Designing a small binder for a Terasakiella hemerythrin-like protein

A methionine on one of the target's helices lies at the heart of this site, with a phenylalanine and leucines nearby and acidic residues around them. The target is a hemerythrin-like domain-containing protein from Terasakiella, possibly a single domain of it, and the binder is a helical miniprotein of 89 residues. Every structure and outcome here is a computer prediction, and none comes from an assay.

Target sequence: MFIELTPEYMLGIEAIDEQHLKICEWINTLHDHSQKDLNPNKITETLNNLAEYTQKHFSYEEKIMFKYKLPGLAEHIKQHREFFIILEAMMDEYLMLEEEEAKPFTNRLLNFLQEWLLDHIMKEDMKIRDVMTD

Starting binder: SEAEIARRAEDRVRRFEREGGRSEALVREILRLFGRLSPEGLRAAPPLYERLASRMPSWQIIVLLREALGADAEALRRFKRAMREVRAR

Structure prediction before any mutation:
Amino acid sequence: MFIELTPEYMLGIEAIDEQHLKICEWINTLHDHSQKDLNPNKITETLNNLAEYTQKHFSYEEKIMFKYKLPGLAEHIKQHREFFIILEAMMDEYLMLEEEEAKPFTNRLLNFLQEWLLDHIMKEDMKIRDVMTD
Amino acid sequence: SEAEIARRAEDRVRRFEREGGRSEALVREILRLFGRLSPEGLRAAPPLYERLASRMPSWQIIVLLREALGADAEALRRFKRAMREVRAR
Repeated sequence: MFIELTPEYMLGIEAIDEQHLKICEWINTLHDHSQKDLNPNKITETLNNLAEYTQKHFSYEEKIMFKYKLPGLAEHIKQHREFFIILEAMMDEYLMLEEEEAKPFTNRLLNFLQEWLLDHIMKEDMKIRDVMTD
Repeated sequence: SEAEIARRAEDRVRRFEREGGRSEALVREILRLFGRLSPEGLRAAPPLYERLASRMPSWQIIVLLREALGADAEALRRFKRAMREVRAR
């Protein structure tokens, strides 16, 4: 298992916690494909699924923040957009890679996904928990 | 001819843009046309690719690229090299 959400990452909001766990499942699937045979089709398909699910998750978080009038919504949306700007740039790089460059690149992608997700949960999503659960 | 293939690819990019930039079928057609170009002819492809990428996420286009060219490893390598050469400037 490449990424695991320990209890301190749980917000106590069932829908958000389930979505975070699902994103981790996609990241772990991407890691497994990268370690086995580095199959480009499985890697690109898994990444597309991860990106699509993450988009839905970000939309859900933004709706919750809007519904409860949480402060920092604009900054949260900006960070969500910055995630996809970075992901887009990395995928443009992946497009141009020679085959022998794929493993080091995929490792950088996995580290970005892990670090961004864990940092975002602890710094920004926990603000949702603080307001909604006391 | 390669000029005709390149013109067909550009015409399909224009149609893709007019139709809202969502048609996976048009993107597949365009990418298959790129696969028929020599390294010299492929100099026209990167600007057209950037127009696709301005409307559709790269992670989605890469799936379509592998569907269109993945069975022809040489075509895929030629396309990637053309992209690298243009972006290096």

That methionine is the target's M91. In the starting model, S58, W59 and I62 of the binder's fourth helix gather around it, while the fifth helix faces the target's M96 and the loop beyond. Each mutant is made from, and compared with, the best design so far, called the template.

1. What does K80→V do in the binder's fifth helix? Result: It is predicted to be severely damaging, and the template stays. The lysine rests against the target's M96 and hydrogen-bonds to the backbone of L97, whereas the mutant cannot be placed reliably. Valine is probably too short, and it has no side-chain donor for that backbone.

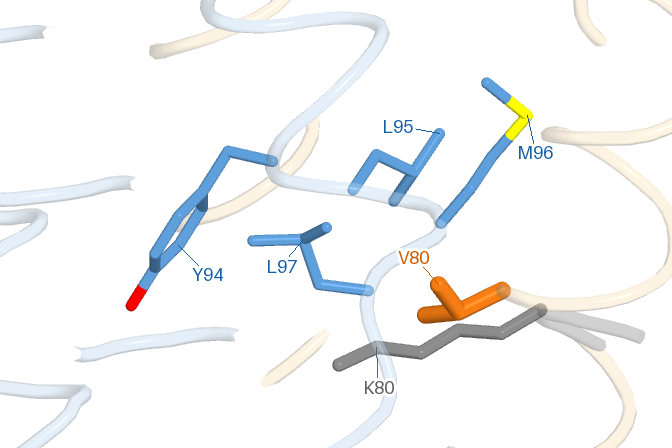
K80→V laid onto the template's pose near target Y94 to L97, with the old side chain gray, the new one orange and target residues blue. The close-ups each come from a single predicted structure, whose polar contacts are dashed; the description keeps to bonds found in a majority of the models.

2. How does the binder fare with R66→M in its fourth helix? Result: The replacement is predicted to be tolerated, with no gain, so it is not kept. Arginine touches the target's P40 and T44 and hydrogen-bonds to N41; methionine retains only T44. Neither the charge nor that bond seems essential.

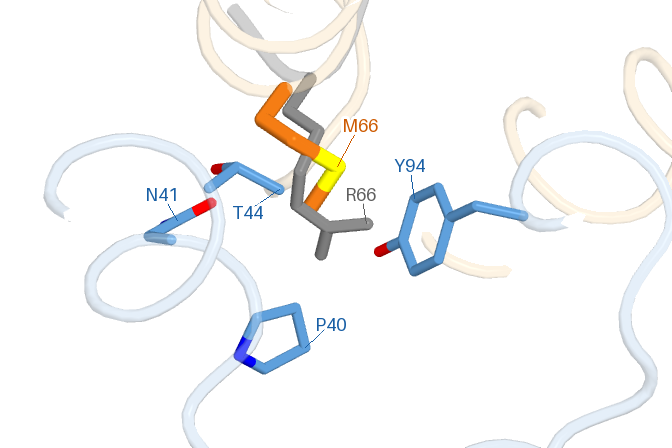
R66→M with target P40, N41, T44 and Y94.

3. What about R66→Q at the same position? Result: This mutant is a better predicted binder and becomes the template. Glutamine, neutral and polar, touches only the target's T44 in this model, and the binder's K80 loses its bond to the target's L97 backbone. Methionine makes the same single contact, so the contacts do not explain the gain.

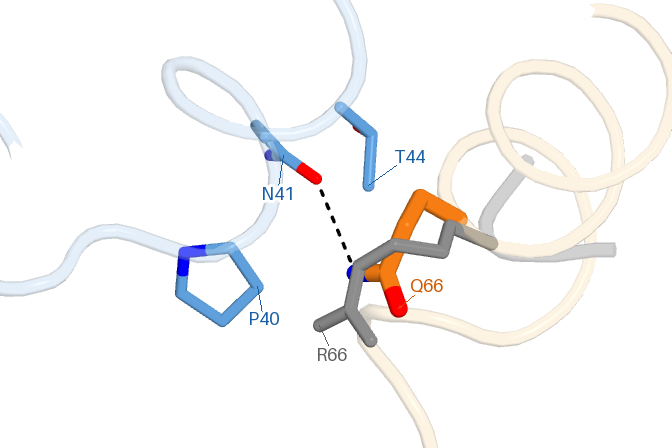
R66→Q with target P40, N41 and T44.

4. What follows from R84→I in the binder's fifth helix? Result: The mutant is a far poorer predicted binder and is dropped. Arginine lies against the target's M96, hydrogen-bonds to its backbone and forms a salt bridge with E98. Isoleucine keeps just the packing on M96, which suggests that nonpolar contact alone is inadequate beside this acidic loop.

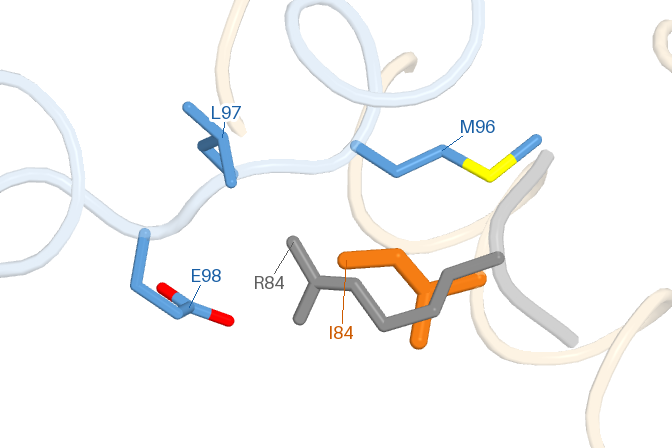
R84→I with target M96, L97 and E98.

5. What is the effect of W59→S in the binder's fourth helix? Result: It is predicted to be highly damaging and is discarded. Tryptophan spreads across the target's N48, A51, F84, L87, E88 and M91, and with serine no dependable complex emerges. A small polar side chain presumably leaves this largely hydrophobic patch uncovered.

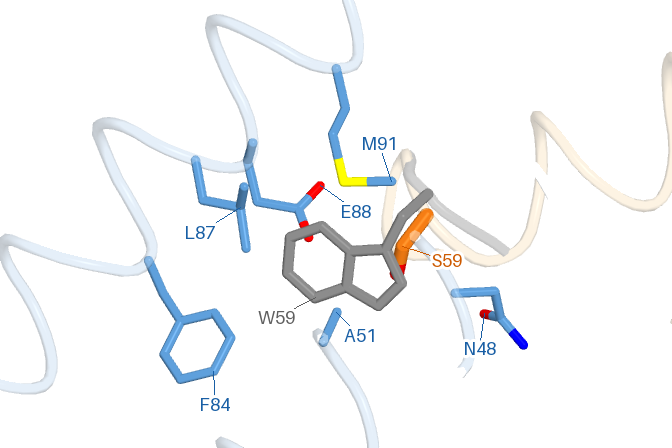
W59→S with target N48, A51, F84, L87, E88 and M91.

6. How does Q66→N compare with the template? Result: The two are about equal as predicted binders, so glutamine stays. The shorter amide trades packing on the target's T44 for hydrogen bonds to T44 and Y94. New hydrogen bonds need not bring a net gain, perhaps because water serves these groups equally well.

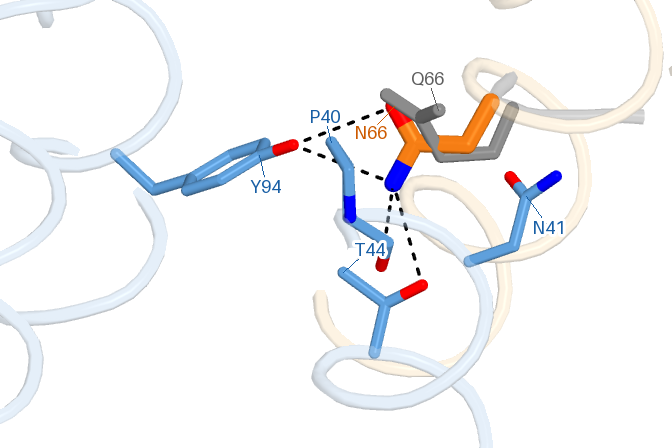
Q66→N with target P40, N41, T44 and Y94.

7. What happens with Q60→E in the binder's fourth helix? Result: It is predicted to be tolerated, leaving the template unchanged. Both side chains only graze the target's N48, and the binder's I62 slips off the target's L95. The added charge probably remains exposed to solvent, where it matters little.

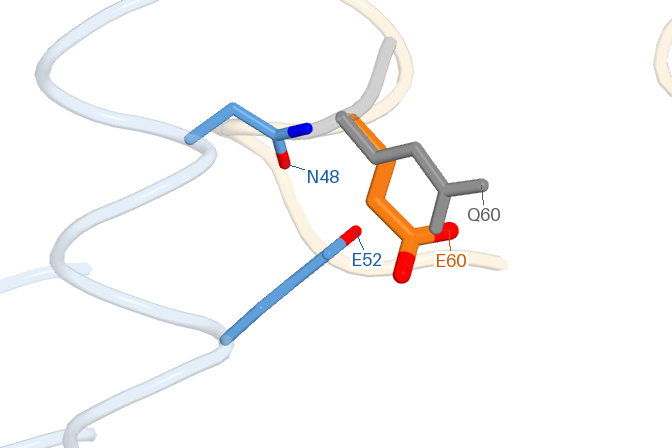
Q60→E with target N48 and E52.

8. What does K80→R do? Result: The replacement is predicted to be advantageous and is carried forward. In the current template, lysine merely leans on the target's L95. Arginine keeps that contact and adds hydrogen bonds to the backbone of Y94 and L95, although the binder's I62 loses touch with L95. Its guanidinium group offers several donors, which likely suits the free carbonyls where this target helix ends.

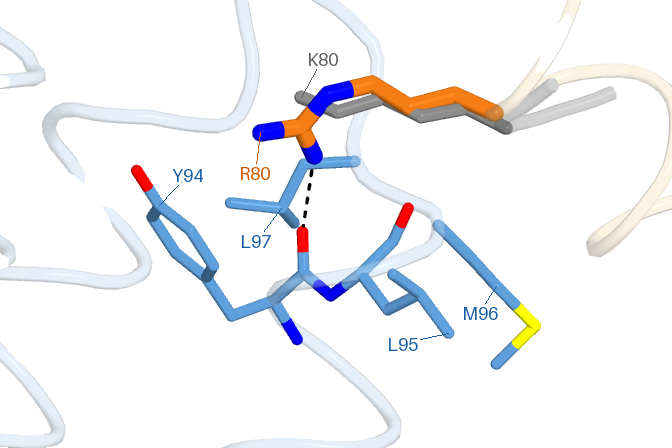
K80→R with target Y94, L95, M96 and L97.

9. How does V63→Y in the binder's fourth helix turn out? Result: It gives a better predicted binder, which becomes the template. Valine touches the target's T44 and N48, and tyrosine extends to E45 as well. The binder's Q60 also settles against the target's N48, while its I62 leaves T44. The ring plausibly helps by covering more of this helix face.

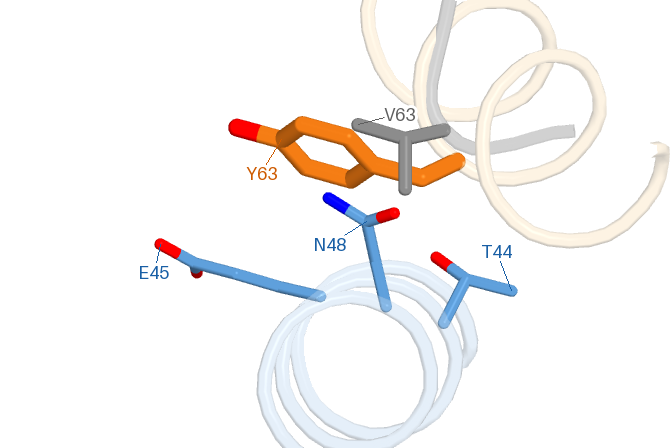
V63→Y with target T44, E45 and N48.

10. What comes of L65→R in the binder's fourth helix? Result: The prediction is that it is severely damaging, and leucine stays. Leucine only brushes the target's L95 here, yet the mutant has no trustworthy bound arrangement. So small a contact does not explain the loss; arginine may put a charge in nonpolar surroundings or upset the binder's own packing.

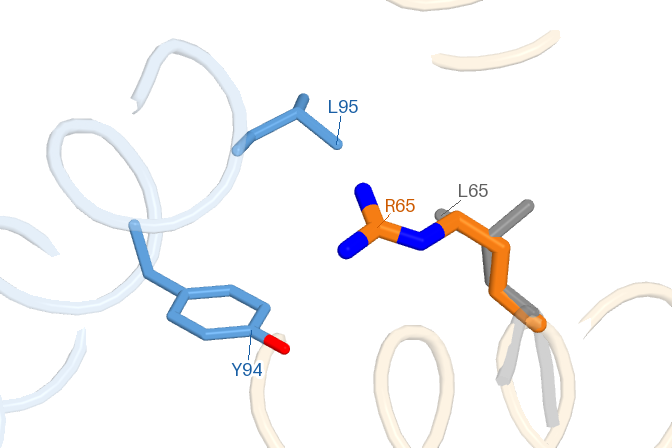
L65→R laid onto the template's pose, with target Y94 and L95.

11. What does A71→D do in a binder loop? Result: It is predicted to be tolerated and is not adopted. Neither residue makes lasting contact with the target, which fits the unchanged outcome. Elsewhere, the salt bridge from the binder's R87 to the target's D92 disappears without evident cost.

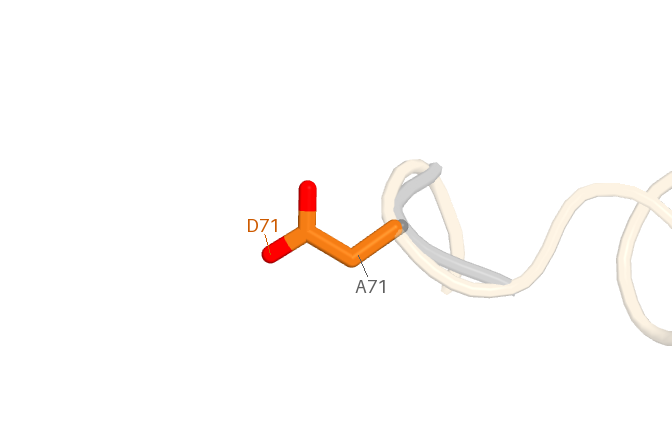
A71→D, with no target residue close enough to draw.

12. How does the binder respond to R80→W? Result: This mutant is a much poorer predicted binder and is set aside. In this template, arginine hydrogen-bonds to the backbone of the target's Y94 and L97; with tryptophan, the binder's placement is uncertain. A rigid, uncharged ring with one donor probably cannot reproduce those bonds.

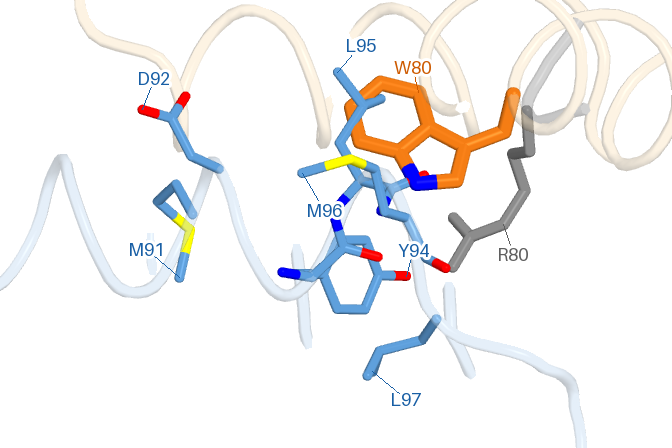
R80→W laid onto the template's pose, with target M91, D92 and Y94 to L97.

13. What about I62→L in the binder's fourth helix? Result: Predicted binding is essentially unchanged, so isoleucine remains. Both isomers pack against the target's M91 and Y94. Leucine adds L95, while the binder's R77 loses its salt bridge to the target's E99. Either aliphatic shape appears to suit this nonpolar surface.

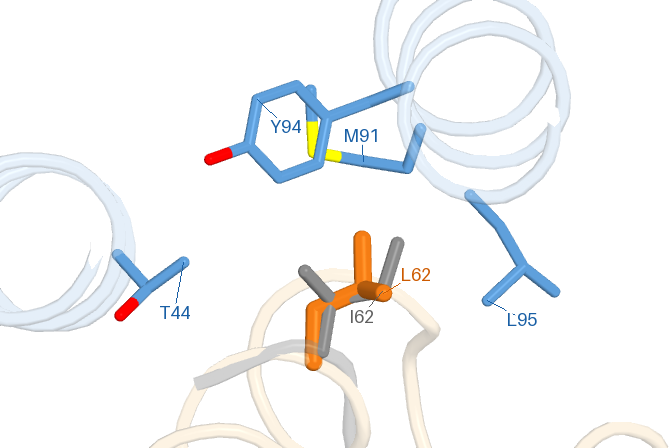
I62→L with target T44, M91, Y94 and L95.

14. What is the effect of Y63→F? Result: It is predicted to be tolerated, and the template keeps tyrosine. Phenylalanine covers the same target residues, T44, E45 and N48, implying that the hydroxyl adds little to the ring.

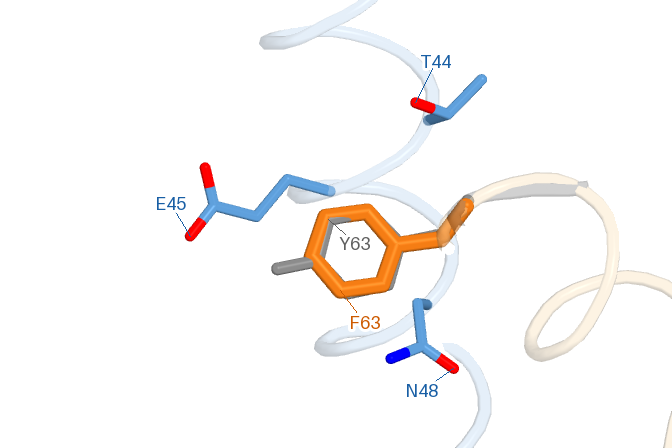
Y63→F with target T44, E45 and N48.

15. How does R87→K in the binder's fifth helix compare? Result: The mutant is about level as a predicted binder and is not kept. Lysine still rests on the target's M96 but lacks the salt bridge to D92. The binder's I62 gains contact with target T44 and L95, and its R80 with Y94, while its M83 leaves L95. As in mutant 11, the bridge looks dispensable, though these shifts could be compensating.

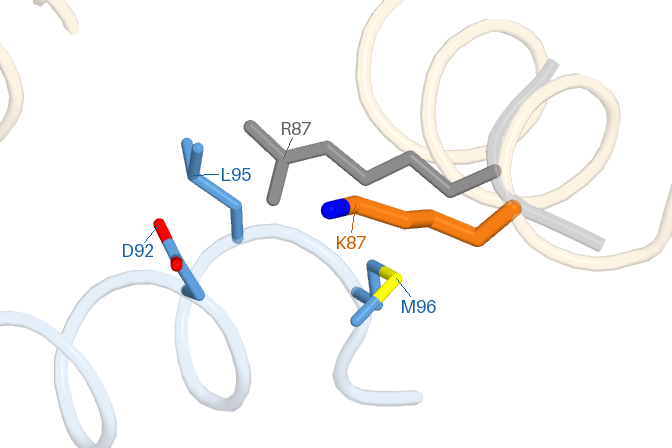
R87→K with target D92, L95 and M96.

16. What follows from R80→A? Result: It is predicted to be strongly damaging, so arginine stays. Alanine loses the bonds to the target's Y94 and L97 backbone and scarcely reaches L95 and M96. Three more binder-to-target contacts vanish: W59 with M91, Q60 with N48, and R77 with E99. Taken with valine and tryptophan, this points to a need for a long, positively charged donor, whatever the size of the alternative.

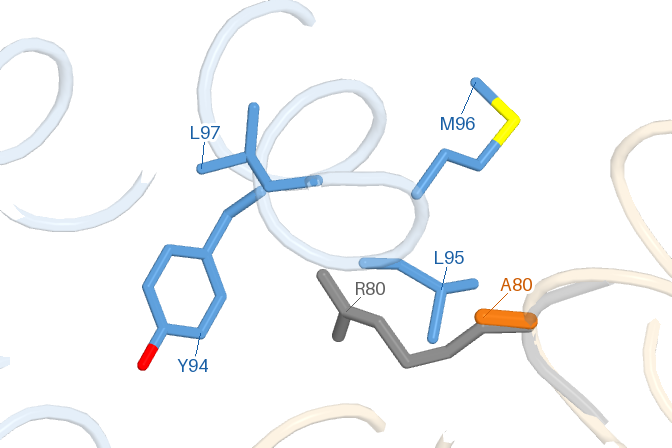
R80→A with target Y94, L95, M96 and L97.

17. What does Y63→H do? Result: The replacement is predicted to be tolerated, without displacing the template. Histidine leaves the target's N48 but still packs on T44 and E45, adding hydrogen bonds to T44 and the E45 backbone. Polar contacts may offset the smaller ring.

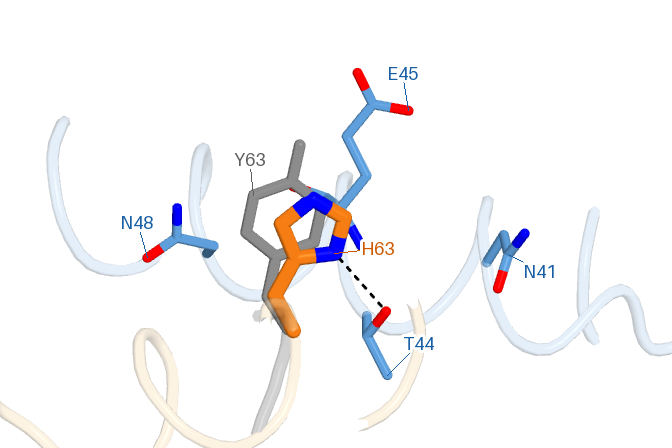
Y63→H with target N41, T44, E45 and N48.

18. How does R84→K fare? Result: It is neither a better nor a poorer predicted binder, and arginine remains. Lysine gives up the hydrogen bonds to the backbone of the target's M96 and L97 but keeps the M96 packing and the E98 salt bridge. Since isoleucine retains only the packing, positive charge within reach of E98 seems to be what counts.

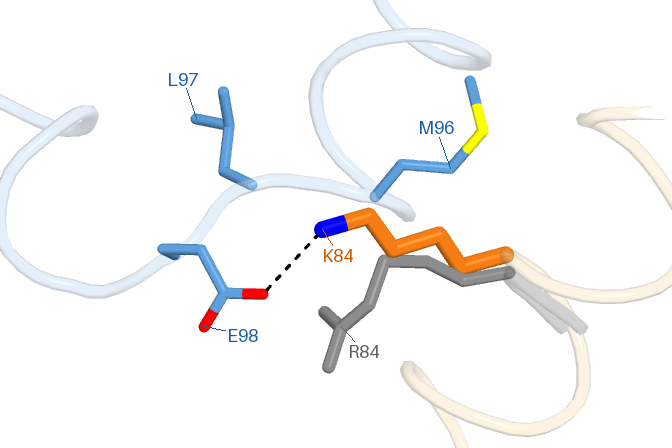
R84→K with target M96, L97 and E98.

19. What happens with P57→S, just before the binder's fourth helix? Result: It is predicted to be damaging and is not retained. Both residues only skim the target's E88, but the binder's Q60 loses the target's N48, and its R77 loses E99. Proline's rigidity may help position the helix that carries W59, though the contacts do not establish this.

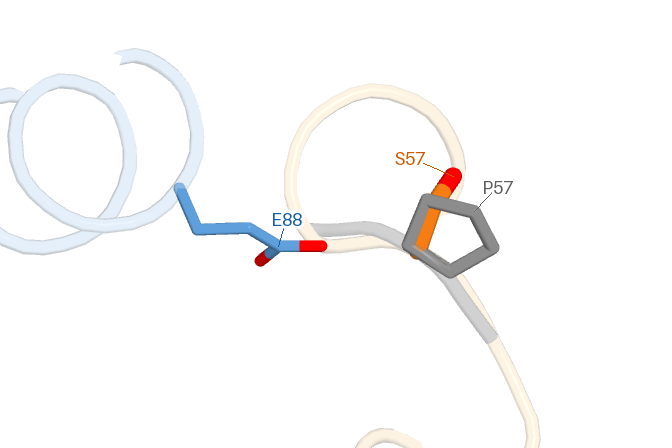
P57→S with target E88.

The best design overall is mutant 9, which combines R66→Q, K80→R and V63→Y. It is a far better predicted binder than the starting design, and its interface is modelled with confidence. In this model, the binder's Q66 touches the target's P40 and T44 and also hydrogen-bonds to N41.

Final binder: SEAEIARRAEDRVRRFEREGGRSEALVREILRLFGRLSPEGLRAAPPLYERLASRMPSWQIIYLLQEALGADAEALRRFRRAMREVRAR

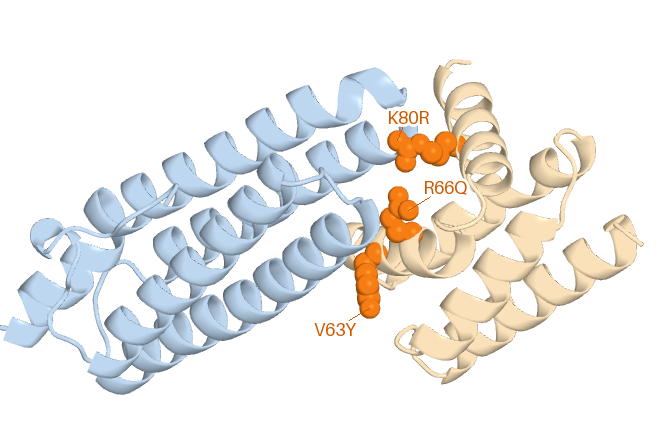
The final complex, with the target pale blue, the binder pale orange and side chains that differ from the start as orange spheres.

What does this target want from a binder? The predictions favor tryptophan at binder position 59, covering the target's patch around F84, L87 and M91, with isoleucine or leucine at 62 beside it. They favor arginine at binder position 80 for the exposed backbone of the target's Y94 to L97, and arginine or lysine at 84 for the target's E98.

Against the target helix bearing T44, they favor an aromatic ring at binder position 63 (tyrosine, phenylalanine or histidine) and a neutral amide at 66. The binder's Q60, A71 and R87 each accept the one alternative tried. The changes to avoid, by these predictions, are shrinking the binder's W59 to serine, putting uncharged hydrophobic residues at 80 or 84, and exchanging L65 for arginine or P57 for serine, even though those two make little direct contact with the target.